Designing a nanobody against the Z-binding domain of an RNA deaminase

The target was the Z-binding domain of human double-stranded RNA-specific adenosine deaminase.

Target sequence: FLDMAEIKEKICDYLFNVSDSSALNLAKNIGLTKARDINAVLIDMERQGDVYRQGTTPPIWHLTD

Starting nanobody: QVQLVESGGGLVQPGGSLRLSCAASGRRAILLKYFPLAWFRQAPGQGLEAVATIRSSGGSTYYADSVKGRFTISRDNSKNTLYLQMNSLRAEDTAVYYCAALSYRTGRAIYWGQGTLVTVSS

Predicted complex (target, then binder):
């Protein structure tokens, strides 16, 4: 069970230090077992203006410029 | 690019207090709310010492044994600002204090400030 703040730290670290990414790839690389959990976190970060997505098959998530 | 700028350093007598601030600015500064932040210090002729760290949530902190009970790290993510409250200062606290943003994966600093000098002397 991961804290929401910890998940956001891991997402930001990966997108900043490794690469832009699909939600599925992010979930695999940060150790989440359920992709739905990462989507909710990404949408929350998007609502705050911290990330954005491009494309639909699959969407690729980016840190805001 | 994120720029970190420390302030609040100066000359203080032993037993006194100072509060250091670190302001983040630049294109991606708002994203620092998702990074662990830290204070380091370097005394004259010495290596860097990790003083305190704080997780993005503000709840998980670490302190070097030399400062436990005297220093308090805190952050205000709405202002992109990191703080260090230093109480009961001693001569051995004399150093240049640096703020840093850390990589969660490696624990290493990815952004550094330029430093602020704290001198504790009679």
């Amino acid at each position: 069970f991961l804290d929401m703040a910890e998940i956001k730290e891991k997402i930001c670290d990966y997108l900043f230090n490794v690469s832009d990414s699909s939600a599925l790839n992010l979930a695999k690389n940060i150790g989440l077992t359920k992709a739905r959990d990462i989507n909710a976190v990404l949408i929350d970060m998007e609502r705050q203006g911290d990330v954005y997505r491009q494309g639909t098959t699959p969407p690729i998530w980016h840190l805001t410029d | 690019q994120v720029q970190l700028v420390e302030s609040g350093g100066g000359l203080v007598q032993p037993g006194g207090s100072l509060r250091l601030s670190c302001a983040a600015s630049g294109r991606r500064a708002i994203l620092l709310k998702y990074f662990p932040l830290a204070w380091f210090r370097q005394a004259p002729g010495q290596g860097l010492e990790a003083v305190a760290t704080i997780r993005s949530s503000g709840g998980s902190t670490y302190y070097a044994d030399s400062v436990k009970g005297r220093f308090t790290i805190s952050r205000d993510n709405s202002k992109n600002t990191l703080y260090l409250q230093m109480n009961s200062l001693r001569a051995e606290d004399t150093a240049v204090y640096y703020c840093a943003a850390l990589s969660y994966r490696t624990g290493r600093a990815i952004y550094w400030g330029q430093g602020t000098l704290v001198t504790v002397s009679s």

All structures and effects on binding described here were predicted by computation, not measured.

The first mutant combined R27N in CDR1 with S103K and Y104I in CDR3 (numbered sequentially along the chain), and ranked slightly lower than the starting design, which remained the template. R27 and S103 had only grazed the target, but Y104 had hydrogen-bonded to the target's E6 and lain against E9, K10 and D13 on the same helix. Isoleucine cannot make that side-chain bond, though the mutant had no reliable pose to show which swap mattered.

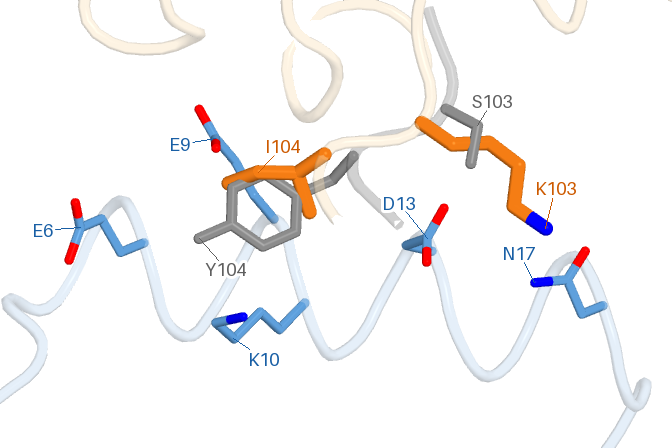
Y104I and S103K near target E6, E9, K10, D13 and N17, with old side chains in gray, new ones in orange and target residues in blue. Only one of the repeated predictions is pictured each time, with dashes for its possible hydrogen bonds; only those that persist from model to model count as bonds in the text.

R28Y in CDR1 with R105N in CDR3 ranked lower. R28 had rested on the target's L63, bonded to its T64 backbone and formed a salt bridge with its D65, while the R105 backbone had bonded to target D13. Losing two positive charges beside acidic residues may have hurt, but the new contacts were uncertain.

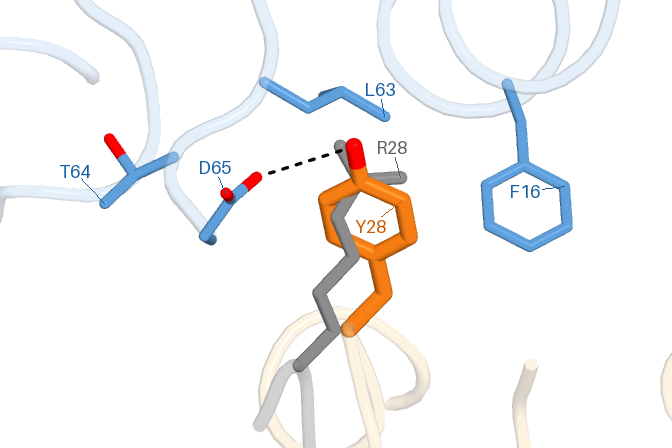
R28Y beside target F16, L63, T64 and D65.

Y104D alone ranked slightly higher and became the template. Aspartate gave up the tyrosine's packing and its bond to target E6, but kept the backbone bond to target D13 and formed a salt bridge with target K10. That charge pair plausibly made up for the missing ring. Elsewhere, the binder's R28 gained a bond to the target's L63 backbone.

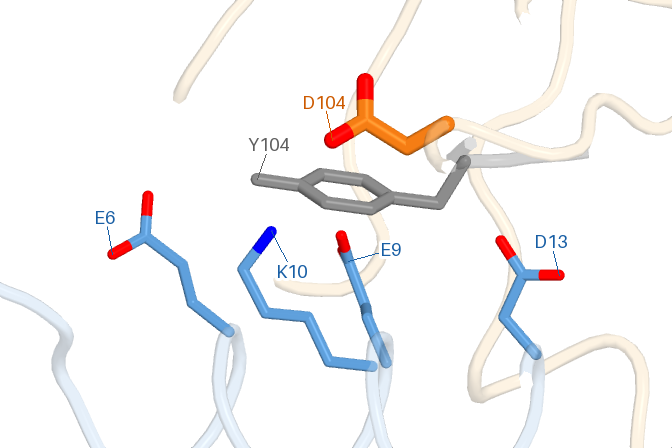
Y104D among target E6, E9, K10 and D13.

Pairing S56K in CDR2 with Y111W in CDR3 gave a lower-ranking mutant that could not be placed reliably. S56 had held target E9 through both side-chain and backbone hydrogen bonds, and Y111 had leaned on target F16. Lysine complements glutamate in charge, but either larger side chain may have fitted poorly.

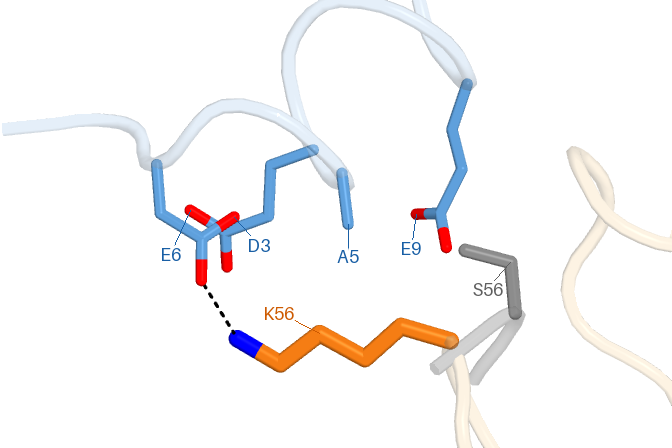
S56K near target D3, A5, E6 and E9.

The single swap R28F also ranked lower. Phenylalanine can reproduce neither the arginine's salt bridge to target D65 nor its bonds to the target backbone at L63 and T64. No dependable pose emerged, but in this template a ring apparently offered too little in exchange.

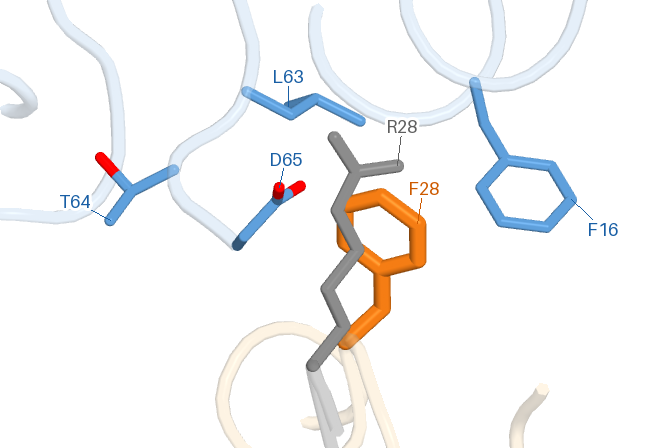
R28F with target F16, L63, T64 and D65.

Together, R27N and R28Y ranked lower than the template. Both arginines had been paired with target D65, so the mutant removed two salt bridges to the same residue. That was a plausible cost, although the resulting arrangement was unresolved.

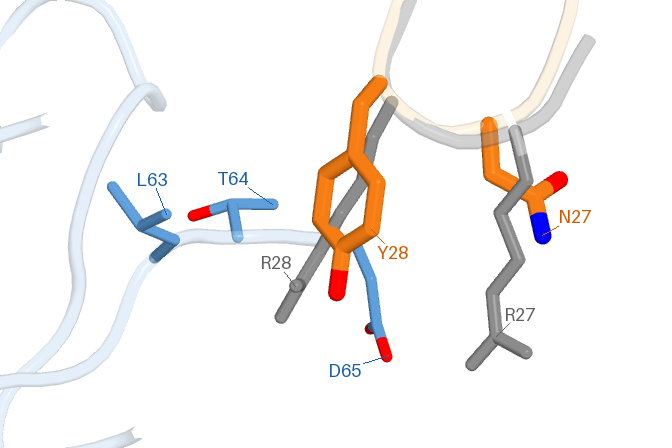
R28Y and R27N near target L63, T64 and D65.

S56K returned alongside I110Y in CDR3, and the mutant ranked lower. It replaced the serine bonded to target E9 and an isoleucine lying against target F16, and gave no trustworthy pose. Suspicion fell on the recurring lysine, but it was never tested alone.

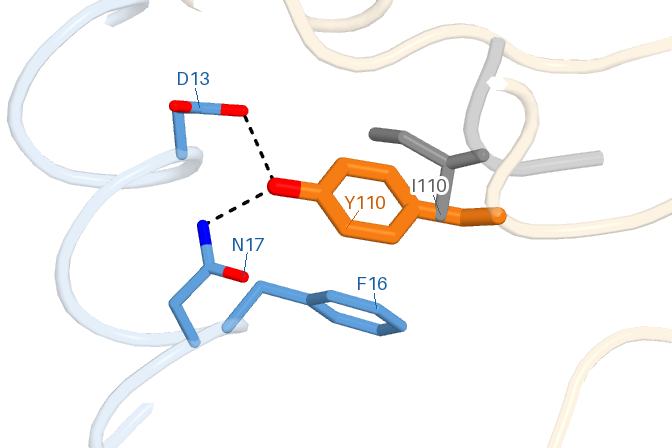
I110Y beside target D13, F16 and N17.

With L31I in CDR1 and I110Q, the design ranked slightly higher, and both swaps entered the template. Binder residue 31 moved from the target's D50 and L63 to its F16, while residue 110 left F16 and only brushed target N17. The binder's R28 also settled against F16, and its K33 gained a hydrogen bond to target Q48. CDR1 may thus have replaced the hydrophobic contact that glutamine gave up.

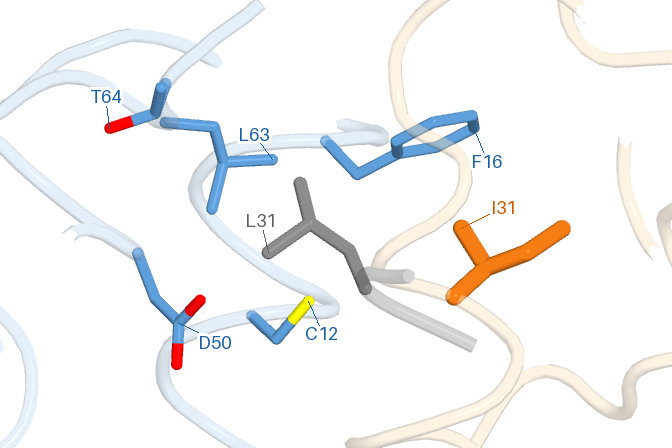
L31I among target C12, F16, D50 and L63.

Y34D in CDR1 with S103N ranked far lower. Y34 had nestled among the target's K8, C12, M45 and D50 and hydrogen-bonded to D50, while S103 had bonded to target D13. The mutant's placement was uncertain, but aspartate would remove that broad packing and bring a negative charge toward D50. This made Y34D the likelier cause, without excluding S103N.

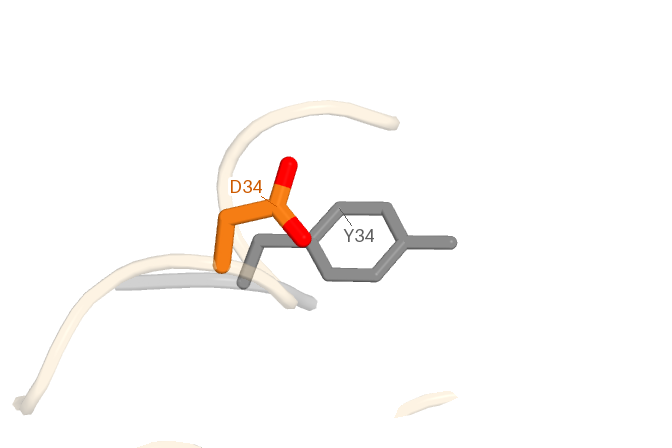
Y34D, with the old binder laid onto the new pose and no target residue close enough to draw.

A mutant carrying I30M in CDR1, S103F and R105A ranked lower. Binder residue 103 traded its hydrogen bond to target D13 for contact with target F16. Alanine lost the arginine's hold on target D13 and V18, and methionine lost the isoleucine's faint contacts. Bonds from the binder's K33 to target Q48 and from its S56 backbone to target E9 also disappeared, so the new packing may not have repaid the polar losses.

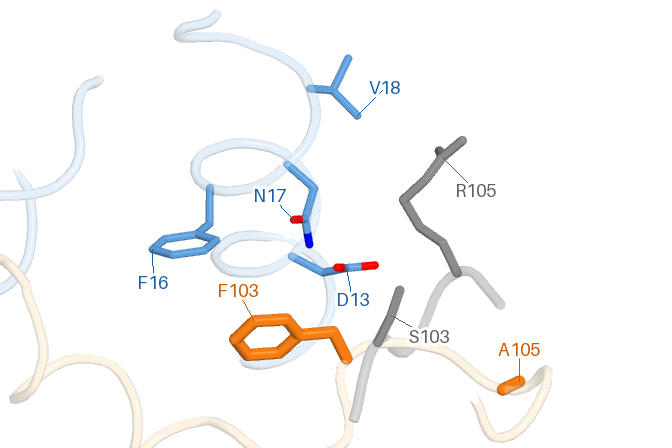
S103F and R105A near target D13, F16, N17 and V18.

Next came R28W, P36H and Q110F, which together ranked higher and were carried forward. W28 stayed against target F16 without the arginine's salt bridge to D65. F110 covered target F16 and N17, where glutamine had hardly reached, and H36 in CDR1 lay against target E9 as proline had. The binder's R55 and S56 lost their polar bonds to E9, though S56 gained one to the target's A5 backbone, and binder D104 ended up near the like-charged target E6. Surrounding F16 with aromatic rings may have outweighed these costs. Earlier mutants with a ring at 28 had ranked lower, so the difference could lie in tryptophan itself or in the other changes.

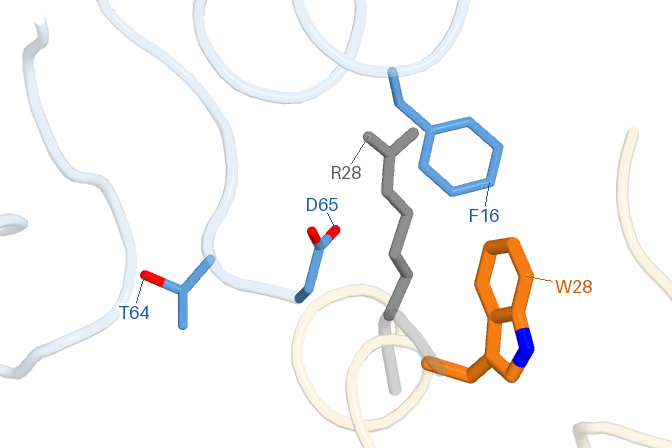
R28W beside target F16, T64 and D65.

Against this template, F35H in CDR1 with D104Y ranked lower. Histidine kept the phenylalanine's contacts with target C12 and D13 and added a hydrogen bond to D13. Tyrosine removed a negative charge near target E6 and E9 and lay on K10 and D13. These apparent gains did not explain the result, although elsewhere the binder's R55 lost a salt bridge with target E6, and its K33 and S56 each lost a contact.

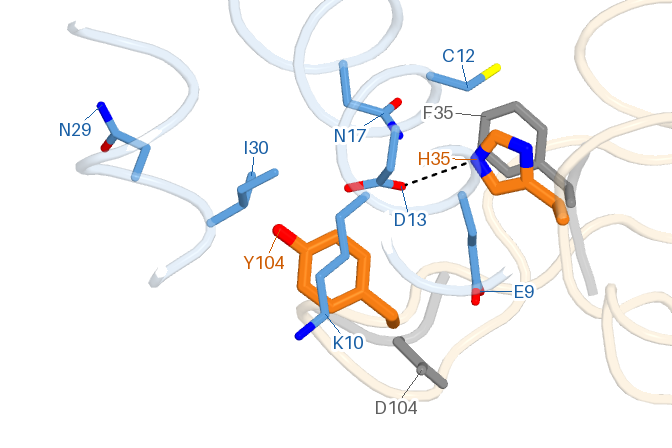
F35H and D104Y near target E9, K10, C12 and D13.

Combining F35V, R55F in CDR2 and L102H in CDR3 sent the ranking far lower. The smaller valine left target C12 and D13 for E9, while F55 lost the salt bridge to target E6 and found no stable partner. H102 bonded to target D13, where leucine had only skimmed E9, but the binder's S56 let go of target A5 and E9. The combined losses along this helix probably outweighed the new bond.

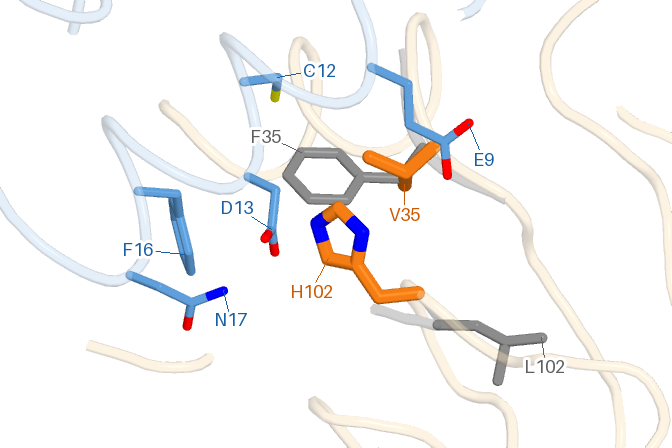
F35V and L102H beside target E9, C12, D13 and F16.

D104Y with R108T in CDR3 ranked lower. Neither arginine nor threonine at 108 touched the target consistently. Tyrosine again lay against target K10 and D13, with a backbone bond to D13. The cost may have come in CDR1, where R27 lost its salt bridge to target D65 and K33 its packing against target D50.

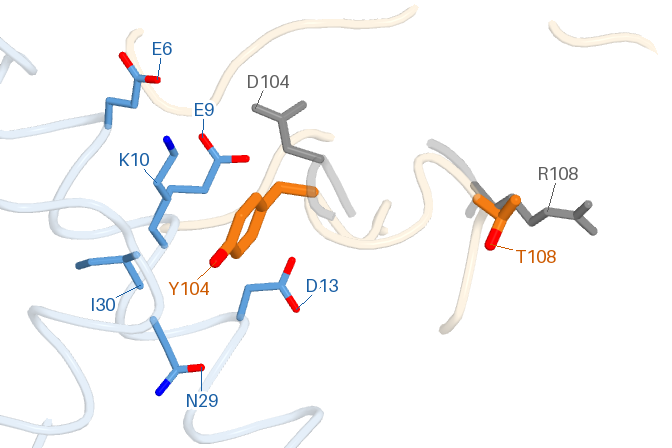
D104Y and R108T, with target E6, E9, K10 and D13.

On its own, D104Y ranked lower too, showing that this swap was enough to set the template back. Local contacts did not explain why, since tyrosine relieved the like-charge pairing with target E6 and E9 and engaged K10 and D13. An indirect effect was possible: binder K33 lost its packing against target D50, as in both other D104Y mutants, and binder S56 traded its bond to target A5 for one to E9.

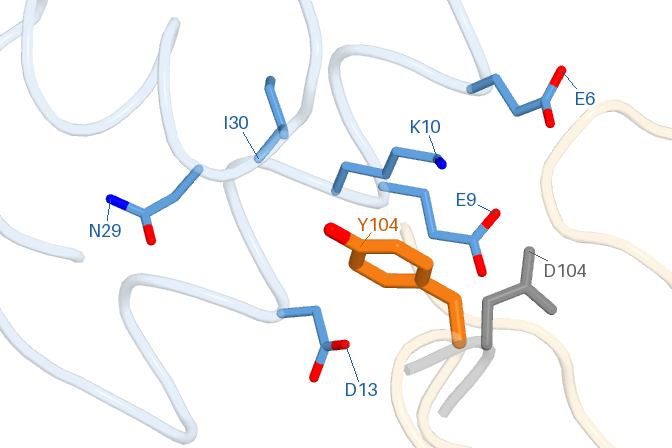
D104Y among target E6, E9, K10 and D13.

The best design carried R28W, L31I, P36H, Y104D and I110F. It ranked far higher than the start, and its interface was predicted with moderate confidence.

Final nanobody: QVQLVESGGGLVQPGGSLRLSCAASGRWAIILKYFHLAWFRQAPGQGLEAVATIRSSGGSTYYADSVKGRFTISRDNSKNTLYLQMNSLRAEDTAVYYCAALSDRTGRAFYWGQGTLVTVSS

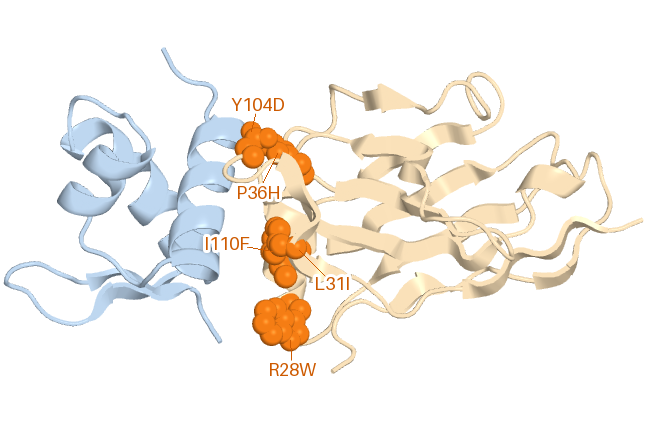
The whole final complex, with the target in pale blue, the binder in pale orange and side chains that differ from the start as orange spheres.

The predictions favored a binder that surrounded target F16 with hydrophobic side chains, here W28, I31 and F110. They also favored keeping aromatic residues at 34 and 35, with Y34 reaching target K8, C12, M45 and D50, and F35 covering C12 and D13. Around these sat positive residues facing target acids: R27 at D65, K33 at D50 and R55 at E6. Small serines at 56 and 103 supplied hydrogen bonds to the target's helix. Most of these preferences were inferred from grouped swaps, whereas aspartate outranked tyrosine at binder position 104 in single swaps in both directions, despite its acidic neighbors.

The changes to avoid, by these predictions, were those that shrank the rings at binder positions 34 or 35, put lysine at 56, or removed an interface arginine without adding enough packing in return. An extra contact at the swapped residue was a poor guide when other parts of the modelled interface loosened.